Mutating a nanobody against a YokE-like PH domain protein

The target is a YokE-like PH domain-containing protein from Flavobacteriaceae.

Target sequence: MTIQEFLDKQTRECRILFQTLNKLILDYDKLVTVEVGSIMSVKEAFVYKQDDVFKYGLTATKNYFSYHSMVMYAFPEVLDTFKRQSKGIVFQKGCFNFNTLESINISSFRLFLEASSQRDFSPVIKHYKQKKK

Starting nanobody, numbered sequentially along its chain: QVQLVESGGGSVQAGGSLRLSCAASGVTSDLFRVGWFRQAPGKQREFVAAIILEVGLPYYADSVKGRFTITRDNAKNTMYLQMDSLKPEDTAVYYCNALELGSDMKAYEYWGQGTQVTVSS

Predicted structure:
């Protein structure tokens, strides 16, 4: 499934949300590519990879949207400021959940994306590539 | 299964030092990071320091940079946190933590039971 085929299937609100967040993610991280793929039980999601290793994800379920990040797992301190400045967002270890685009403080989210992209992801890539051998 | 046992906690005056130890067992090739978190009463658990095993480089929360030093003895599967220039705000339960990065998009964390650090004025 292509990105455009995925977007064409979505409601207007969902499409705008995915397009907005996708642009923000790609503005700050030039090393990732995006494709439609599976994240856990969600069969069709935006999957961001650096050197063929999962880095970020965007999912939608019936009840909420989620932003996923291996950087949040590996470098949990990147969340500190965004978490303190956020309302209406449910934070978990490697993701956060929200109901609408308006729940996201865009200024704080931009700073979070910048901090995430500045972390050296190569140790995570090396870890997974060594396991494939 | 990874098991973590902390030791070395205690009470100290402000400006003093403590050294925490964390003995690990059951480590596997999925182990990616070992480190320390802390939780003060009424606050959320926060990151303190860690070592990414693949590179061996330590990294620290801004609040402890220059005062805390994390090291690892690979031969003993033991990690240490040297805490210098301690402040009352460093008072917390300190937890040893290990992160395994397994199958795609899955990570598992393991925690010790914690060791109390109390820094009095």
């Amino acid at each position: 499934m292509t990105i455009q085929e995925f977007l064409d299937k979505q409601t207007r609100e969902c499409r705008i949300l995915f397009q907005t967040l996708n642009k923000l993610i790609l503005d700050y991280d030039k090393l990732v590519t995006v494709e439609v793929g599976s994240i856990m039980s969600v069969k069709e999601a935006f999957v961001y990879k650096q050197d063929d290793v999962f880095k970020y994800g965007l999912t939608a379920t019936k009840n909420y949207f989620s932003y996923h990040s291996m950087v949040m797992y590996a470098f949990p301190e990147v969340l500190d400021t965004f978490k303190r400045q956020s309302k209406g967002i449910v934070f978990q270890k490697g993701c956060f959940n929200f109901n609408t685009l308006e729940s996201i403080n865009i200024s704080s989210f931009r700073l979070f994306l910048e901090a995430s992209s500045q972390r050296d992801f190569s140790p995570v890539i090396k870890h997974y590539k060594q396991k494939k051998k | 299964q990874v098991q973590l046992v902390e030791s070395g906690g205690g009470s100290v005056q402000a400006g003093g030092s403590l050294r925490l130890s964390c003995a690990a067992s059951g480590v596997t090739s999925d182990l990616f990071r070992v480190g320390w978190f802390r939780q003060a009463p009424g606050k959320q658990r926060e990151f303190v320091a860690a070592i990414i095993l693949e590179v061996g480089l330590p990294y620290y929360a801004d609040s402890v940079k220059g005062r805390f030093t994390i090291t690892r003895d690979n031969a003993k599967n033991t990690m240490y946190l040297q805490m210098d220039s301690l402040k009352p705000e460093d008072t917390a339960v300190y937890y040893c933590n290990a992160l395994e990065l397994g199958s795609d998009m899955k990570a598992y964390e393991y925690w010790g039971q914690g060791t109390q650090v109390t820094v009095s004025s």

All structures and binding changes here are computed predictions, not measurements.

The first candidate changes Ile52 to Glu and Glu54 to Ile in the binder's CDR2, and is predicted to engage the target far less tightly than the starting design. Ile52 originally rests against target Phe75 and Pro123, while Glu54 meets target Lys126 and hydrogen-bonds to Gln130. The variant has no reliable placement, but burying a charge against nonpolar rings is a plausible cost. The starting design remains the current lead.

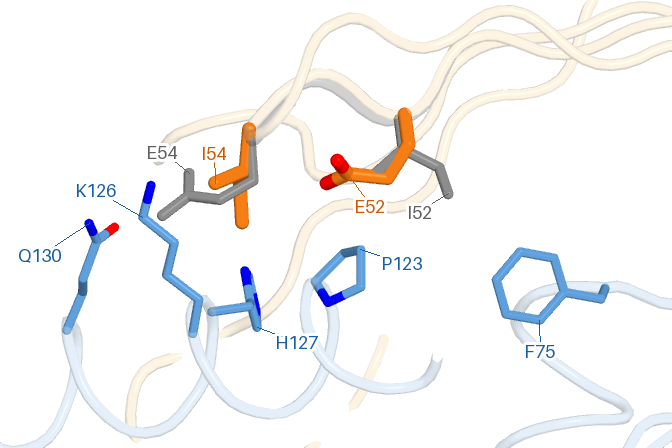
Ile52 to Glu and Glu54 to Ile, overlaid on the earlier pose near target Phe75, Pro123 and Lys126, with old side chains gray, new ones orange and target residues blue. Dashes in these pictures mark polar contacts in a single prediction; a bond that most other predictions lack is treated as absent in the text.

With Leu31 to Arg and Arg33 to Gly in CDR1, plus Leu101 to Thr in CDR3, the modelled hold is far weaker. Glycine cannot replace Arg33's hydrogen bonds to the backbone of target Tyr73 and Ala74, and threonine offers less nonpolar surface where Leu101 meets target Met70, His127 and Tyr128. Either loss could matter.

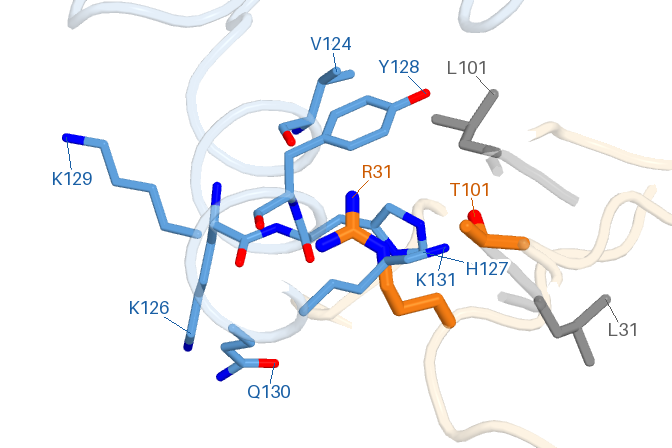
Leu101 to Thr and Leu31 to Arg, overlaid on the earlier pose near target His127 and Tyr128.

Changing Leu31 to Ile alone is predicted to help binding. Leucine only grazes target His127, isoleucine makes no lasting contact, and binder Leu101 loses its contact with target Met70. These contacts do not explain the gain. This candidate becomes the current lead.

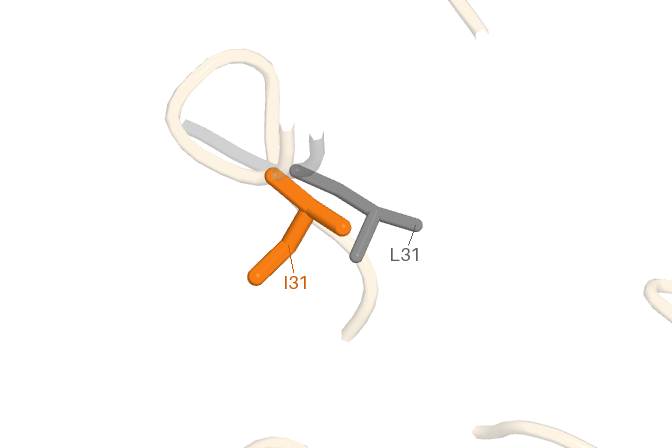
Leu31 to Ile, with no target residue near enough to draw.

Modelled next are Ile31 to Arg, Asp104 to Pro and Glu109 to Pro, which appear to impair binding severely. Of the original residues, only Glu109 in CDR3 has a steady partner, forming a salt bridge with target Lys93. Proline removes that charge and may also distort the loop, though the bound arrangement is uncertain.

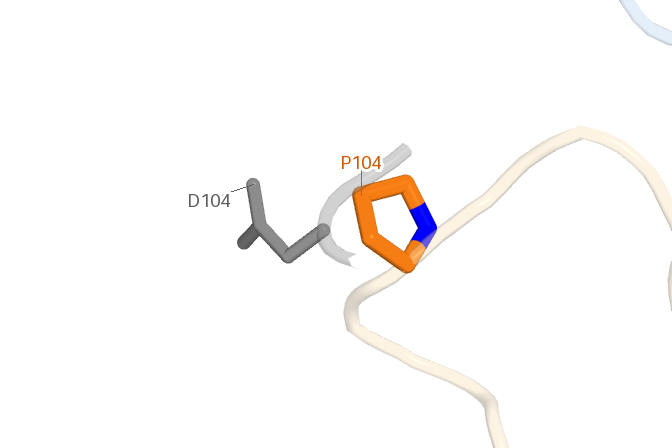
Asp104 to Pro, overlaid on the earlier pose, with no target residue within drawing range.

Introduced together, Phe32 to Asp, Arg33 to His and Ala107 to Lys greatly impair predicted binding. In the current lead, Phe32 of CDR1 nestles among target Ala74, Pro123, Val124 and His127, a largely nonpolar site that should suit aspartate poorly. Arg33's hydrogen bonds and Ala107's contact with target Tyr73 are also at risk.

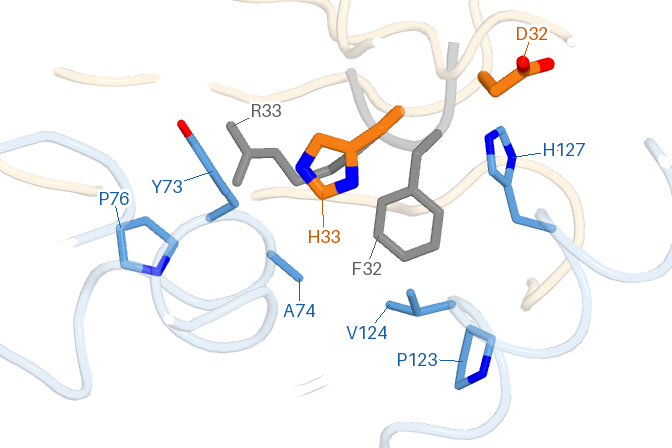
Phe32 to Asp and Arg33 to His, overlaid on the earlier pose near target Ala74, Pro123 and His127.

Adding Arg33 to Leu, Gly102 to Ser and Asp104 to Glu should make binding much weaker. Gly102 bonds to target Tyr128 through its backbone, which serine retains, and Asp104 has no steady partner. Suspicion therefore falls on leucine, whose side chain cannot hydrogen-bond to the target backbone, although no dependable structure confirms this.

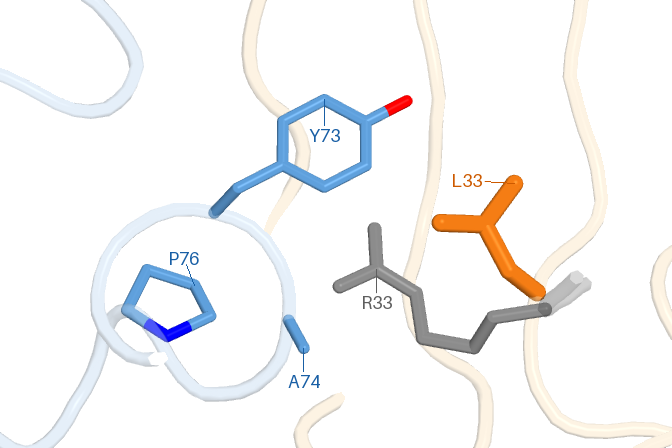
Arg33 to Leu beside target Tyr73, Ala74 and Pro76.

The candidate bearing Leu99 to Val and Ala107 to Thr is expected to bind far less tightly than the current lead. Both original CDR3 residues lie against target Tyr73. Their replacements branch close to the backbone and may fit that ring poorly, but the new contacts cannot be established.

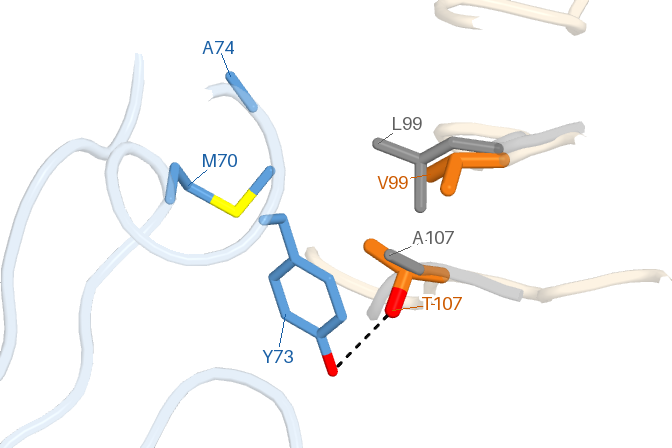
Leu99 to Val and Ala107 to Thr near target Met70, Tyr73 and Ala74.

In the variant with Leu99 to Tyr, Gly102 to Val and Glu109 to Gly, the computed hold is much weaker. Tyrosine may crowd target Tyr73 where leucine fits, and glycine cannot form the salt bridge to target Lys93. Without a trustworthy placement, the fate of the backbone bond from position 102 is unknown.

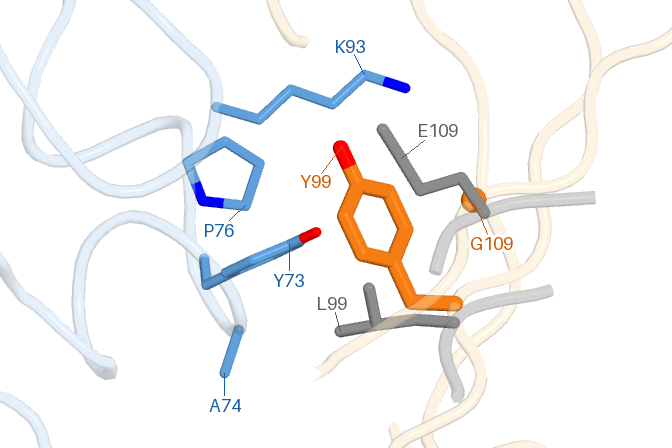
Leu99 to Tyr and Glu109 to Gly near target Tyr73 and Lys93.

Combining Phe32 to Trp, Ser103 to Thr and Ala107 to Ser hurts predicted binding. Trp32 trades target Pro123 for Phe75, Thr103 leans more fully on target Lys131, and Ser107 adds hydrogen bonds with target Tyr73 and Lys93. However, binder Arg33 swaps its bonds to the target backbone for a salt bridge with Glu77, and framework Phe37 leaves target Pro76. The new contacts apparently fail to repay those displaced.

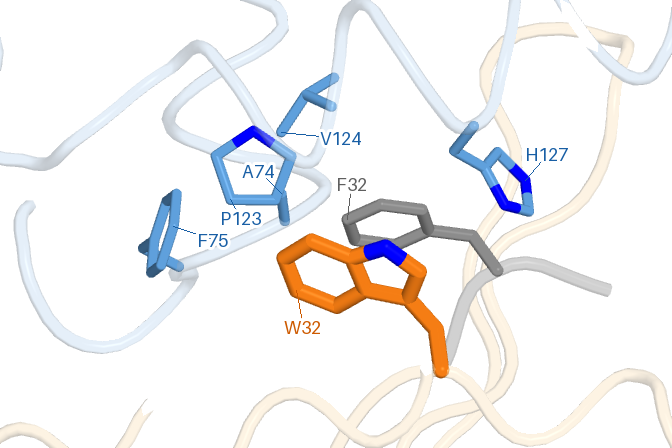
Phe32 to Trp among target Ala74, Phe75, Pro123, Val124 and His127.

The next model carries Asp104 to Thr and Ala107 to Leu, which appear to weaken binding greatly. Asp104 has no lasting target contact, whereas Ala107 presents its small methyl group to target Tyr73. Leucine may be too bulky there, though the complex is too uncertain to show it.

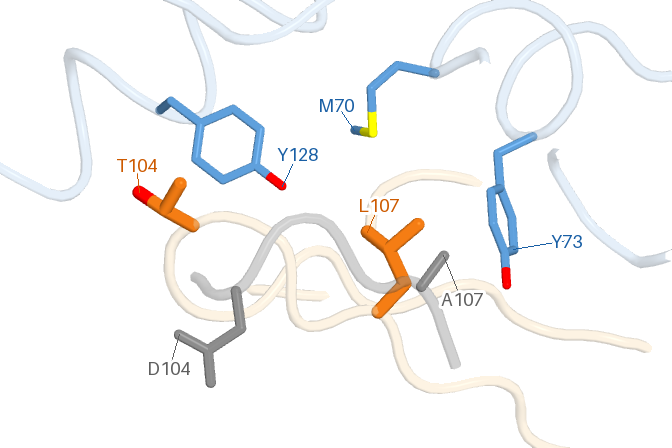
Ala107 to Leu and Asp104 to Thr with target Met70, Tyr73 and Tyr128.

Introduced alone, Met105 to Gly impairs predicted binding. This CDR3 methionine reaches target Ile39 and Phe54, while glycine merely brushes target Tyr128. Binder Leu101 also exchanges target Val124 for Met70. The long, nonpolar side chain probably contributes by covering a hydrophobic patch that glycine leaves bare.

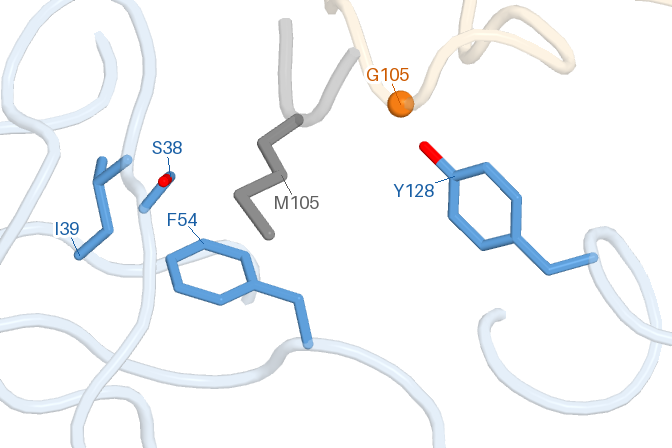
Met105 to Gly near target Ile39, Phe54 and Tyr128.

Adding Ser29 to Leu, Phe32 to Asp and Arg33 to Ser should weaken binding sharply. Ser29 only skims target His127, so the likelier causes are the loss of Phe32's ring and of Arg33's long reach to the target backbone. No reliable bound arrangement emerges.

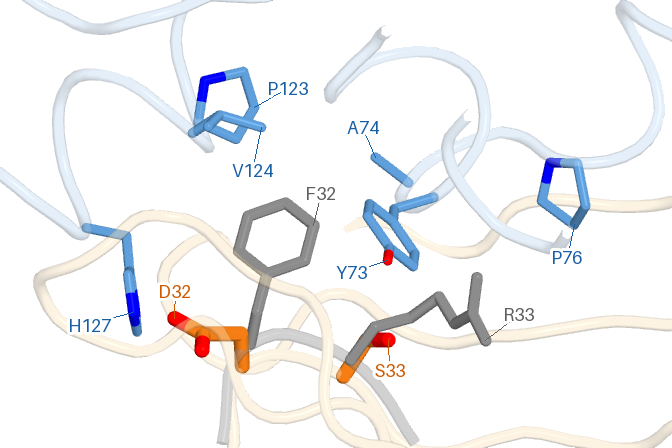
Phe32 to Asp and Arg33 to Ser, overlaid on the earlier pose near target Tyr73, Ala74 and Pro123.

The binder bearing Ile31 to Val, Arg33 to Val and Leu101 to Ile is predicted to engage far less tightly than the current lead. Valine cannot supply Arg33's hydrogen bonds, and isoleucine's different branching may upset Leu101's fit against target Val124, His127 and Tyr128. Their effects cannot be separated.

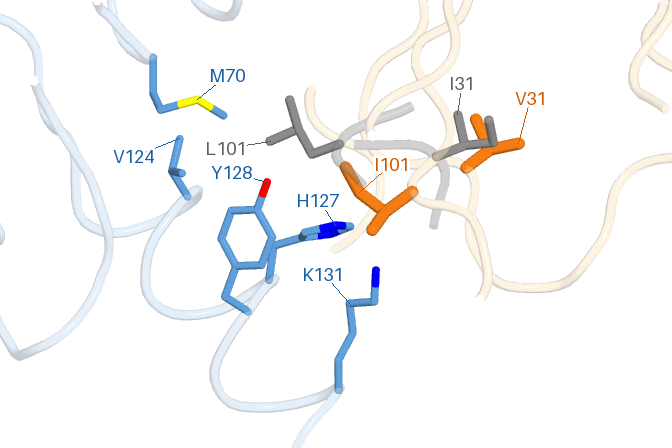
Leu101 to Ile and Ile31 to Val, overlaid on the earlier pose near target Val124, His127 and Tyr128.

With Gly102 to Leu, Asp104 to Gly and Lys106 to Gly in CDR3, the modelled hold is stronger. Leu102 keeps the backbone bond to target Tyr128, and Gly104 grazes target Phe54 and Tyr128. Position 106 gives up target Met40 for light contact with Met70, Tyr73 and Tyr128. Elsewhere, hydrogen bonds to target Gln130 and His127 disappear, so the contacts offer no clear explanation. The glycines may let the loop settle with less strain. All three mutations enter the current lead.

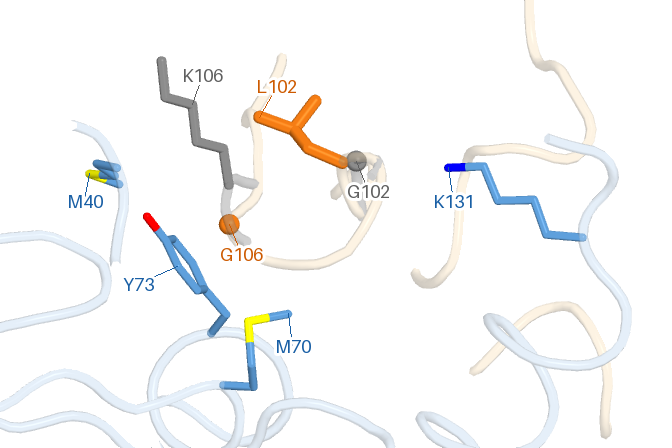
Gly102 to Leu and Lys106 to Gly near target Met40, Met70, Tyr73 and Lys131.

Changing Tyr59 to Trp, Leu99 to Ile and Leu101 to Tyr badly hurts predicted binding. Tyr59 in CDR2 hydrogen-bonds to the backbone of target Ala74 and lies against Phe75 and Glu77. Tryptophan lacks its hydroxyl, while the other mutations reshape side chains facing target Tyr73, His127 and Tyr128. Any of these could spoil the fit.

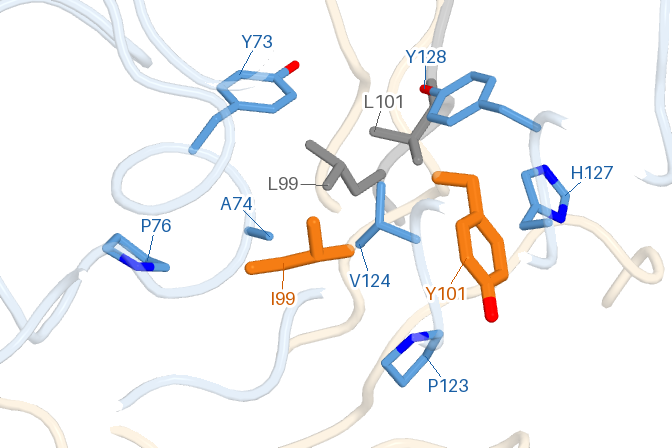
Leu101 to Tyr and Leu99 to Ile near target Tyr73, His127 and Tyr128.

Modelled by itself, Ala107 to Phe appears to impair binding severely. Phenylalanine still meets target Tyr73 and also reaches Lys93, and binder Gly104 gains a backbone bond to target Tyr128. Yet framework Gln44 loses its hydrogen bond to target Lys83, suggesting that the extra bulk shifts how the whole nanobody sits.

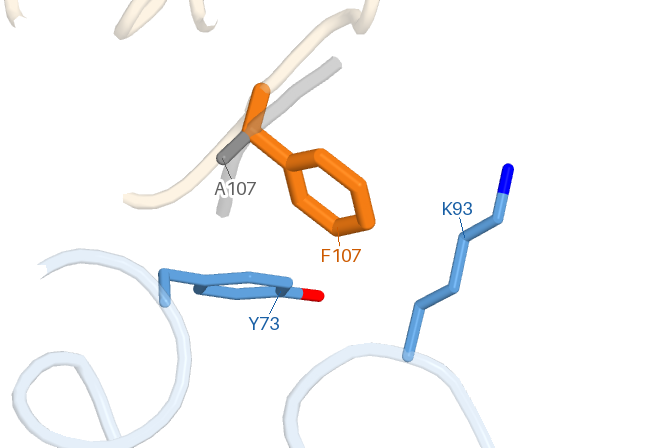
Ala107 to Phe beside target Tyr73 and Lys93.

Adding Glu54 to Val and Glu109 to Asp should make binding tighter. In the current lead, Glu54 touches target Lys126 but no longer bonds to Gln130. Valine keeps that contact and adds target Pro123, while the shorter Asp109 preserves the salt bridge to target Lys93. Better nonpolar packing is a plausible reason, though neither mutation is tested alone. Both are kept.

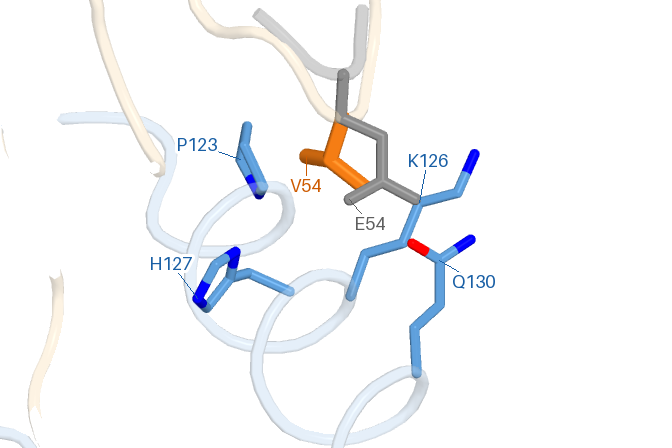
Glu54 to Val near target Pro123, Lys126, His127 and Gln130.

This candidate is the best overall, with a confidently modelled interface and far better predicted binding than the start. It carries Leu31 to Ile, Glu54 to Val, Gly102 to Leu, Asp104 to Gly, Lys106 to Gly and Glu109 to Asp.

Final sequence: QVQLVESGGGSVQAGGSLRLSCAASGVTSDIFRVGWFRQAPGKQREFVAAIILVVGLPYYADSVKGRFTITRDNAKNTMYLQMDSLKPEDTAVYYCNALELLSGMGAYDYWGQGTQVTVSS

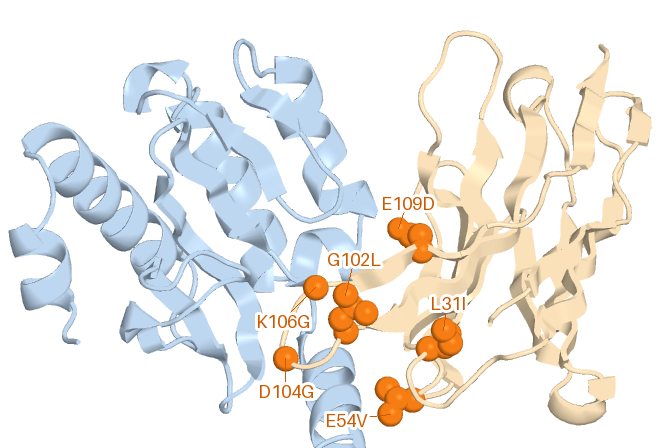
The final complex, with the target pale blue, the binder pale orange and mutated side chains as orange spheres.

The predictions favor a binder that covers the target's helical surfaces with closely fitted nonpolar side chains. Binder Phe32, Ile52, Val54 and Val55 gather around target Pro123, Leu101 meets target His127 and Tyr128, and Leu99 and a small Ala107 contact target Tyr73. Framework Phe37 and Phe47 cover target Pro76, and the long Met105 reaches target Ile39 and Phe54. The favored polar anchors are Arg33 and Tyr59 against the target backbone, Gln44 against target Lys83, and acidic residues at 30 and 109 opposite target Lys131 and Lys93.

Single mutations argue most directly against a bulky ring at binder position 107 or removing the side chain at 105. Combined mutations also suggest avoiding acids at 32 and 52, replacements for Arg33, Leu99 or Leu101, and loss of the charge at 109. The predicted gains come from changes around these anchors that preserve their chemistry.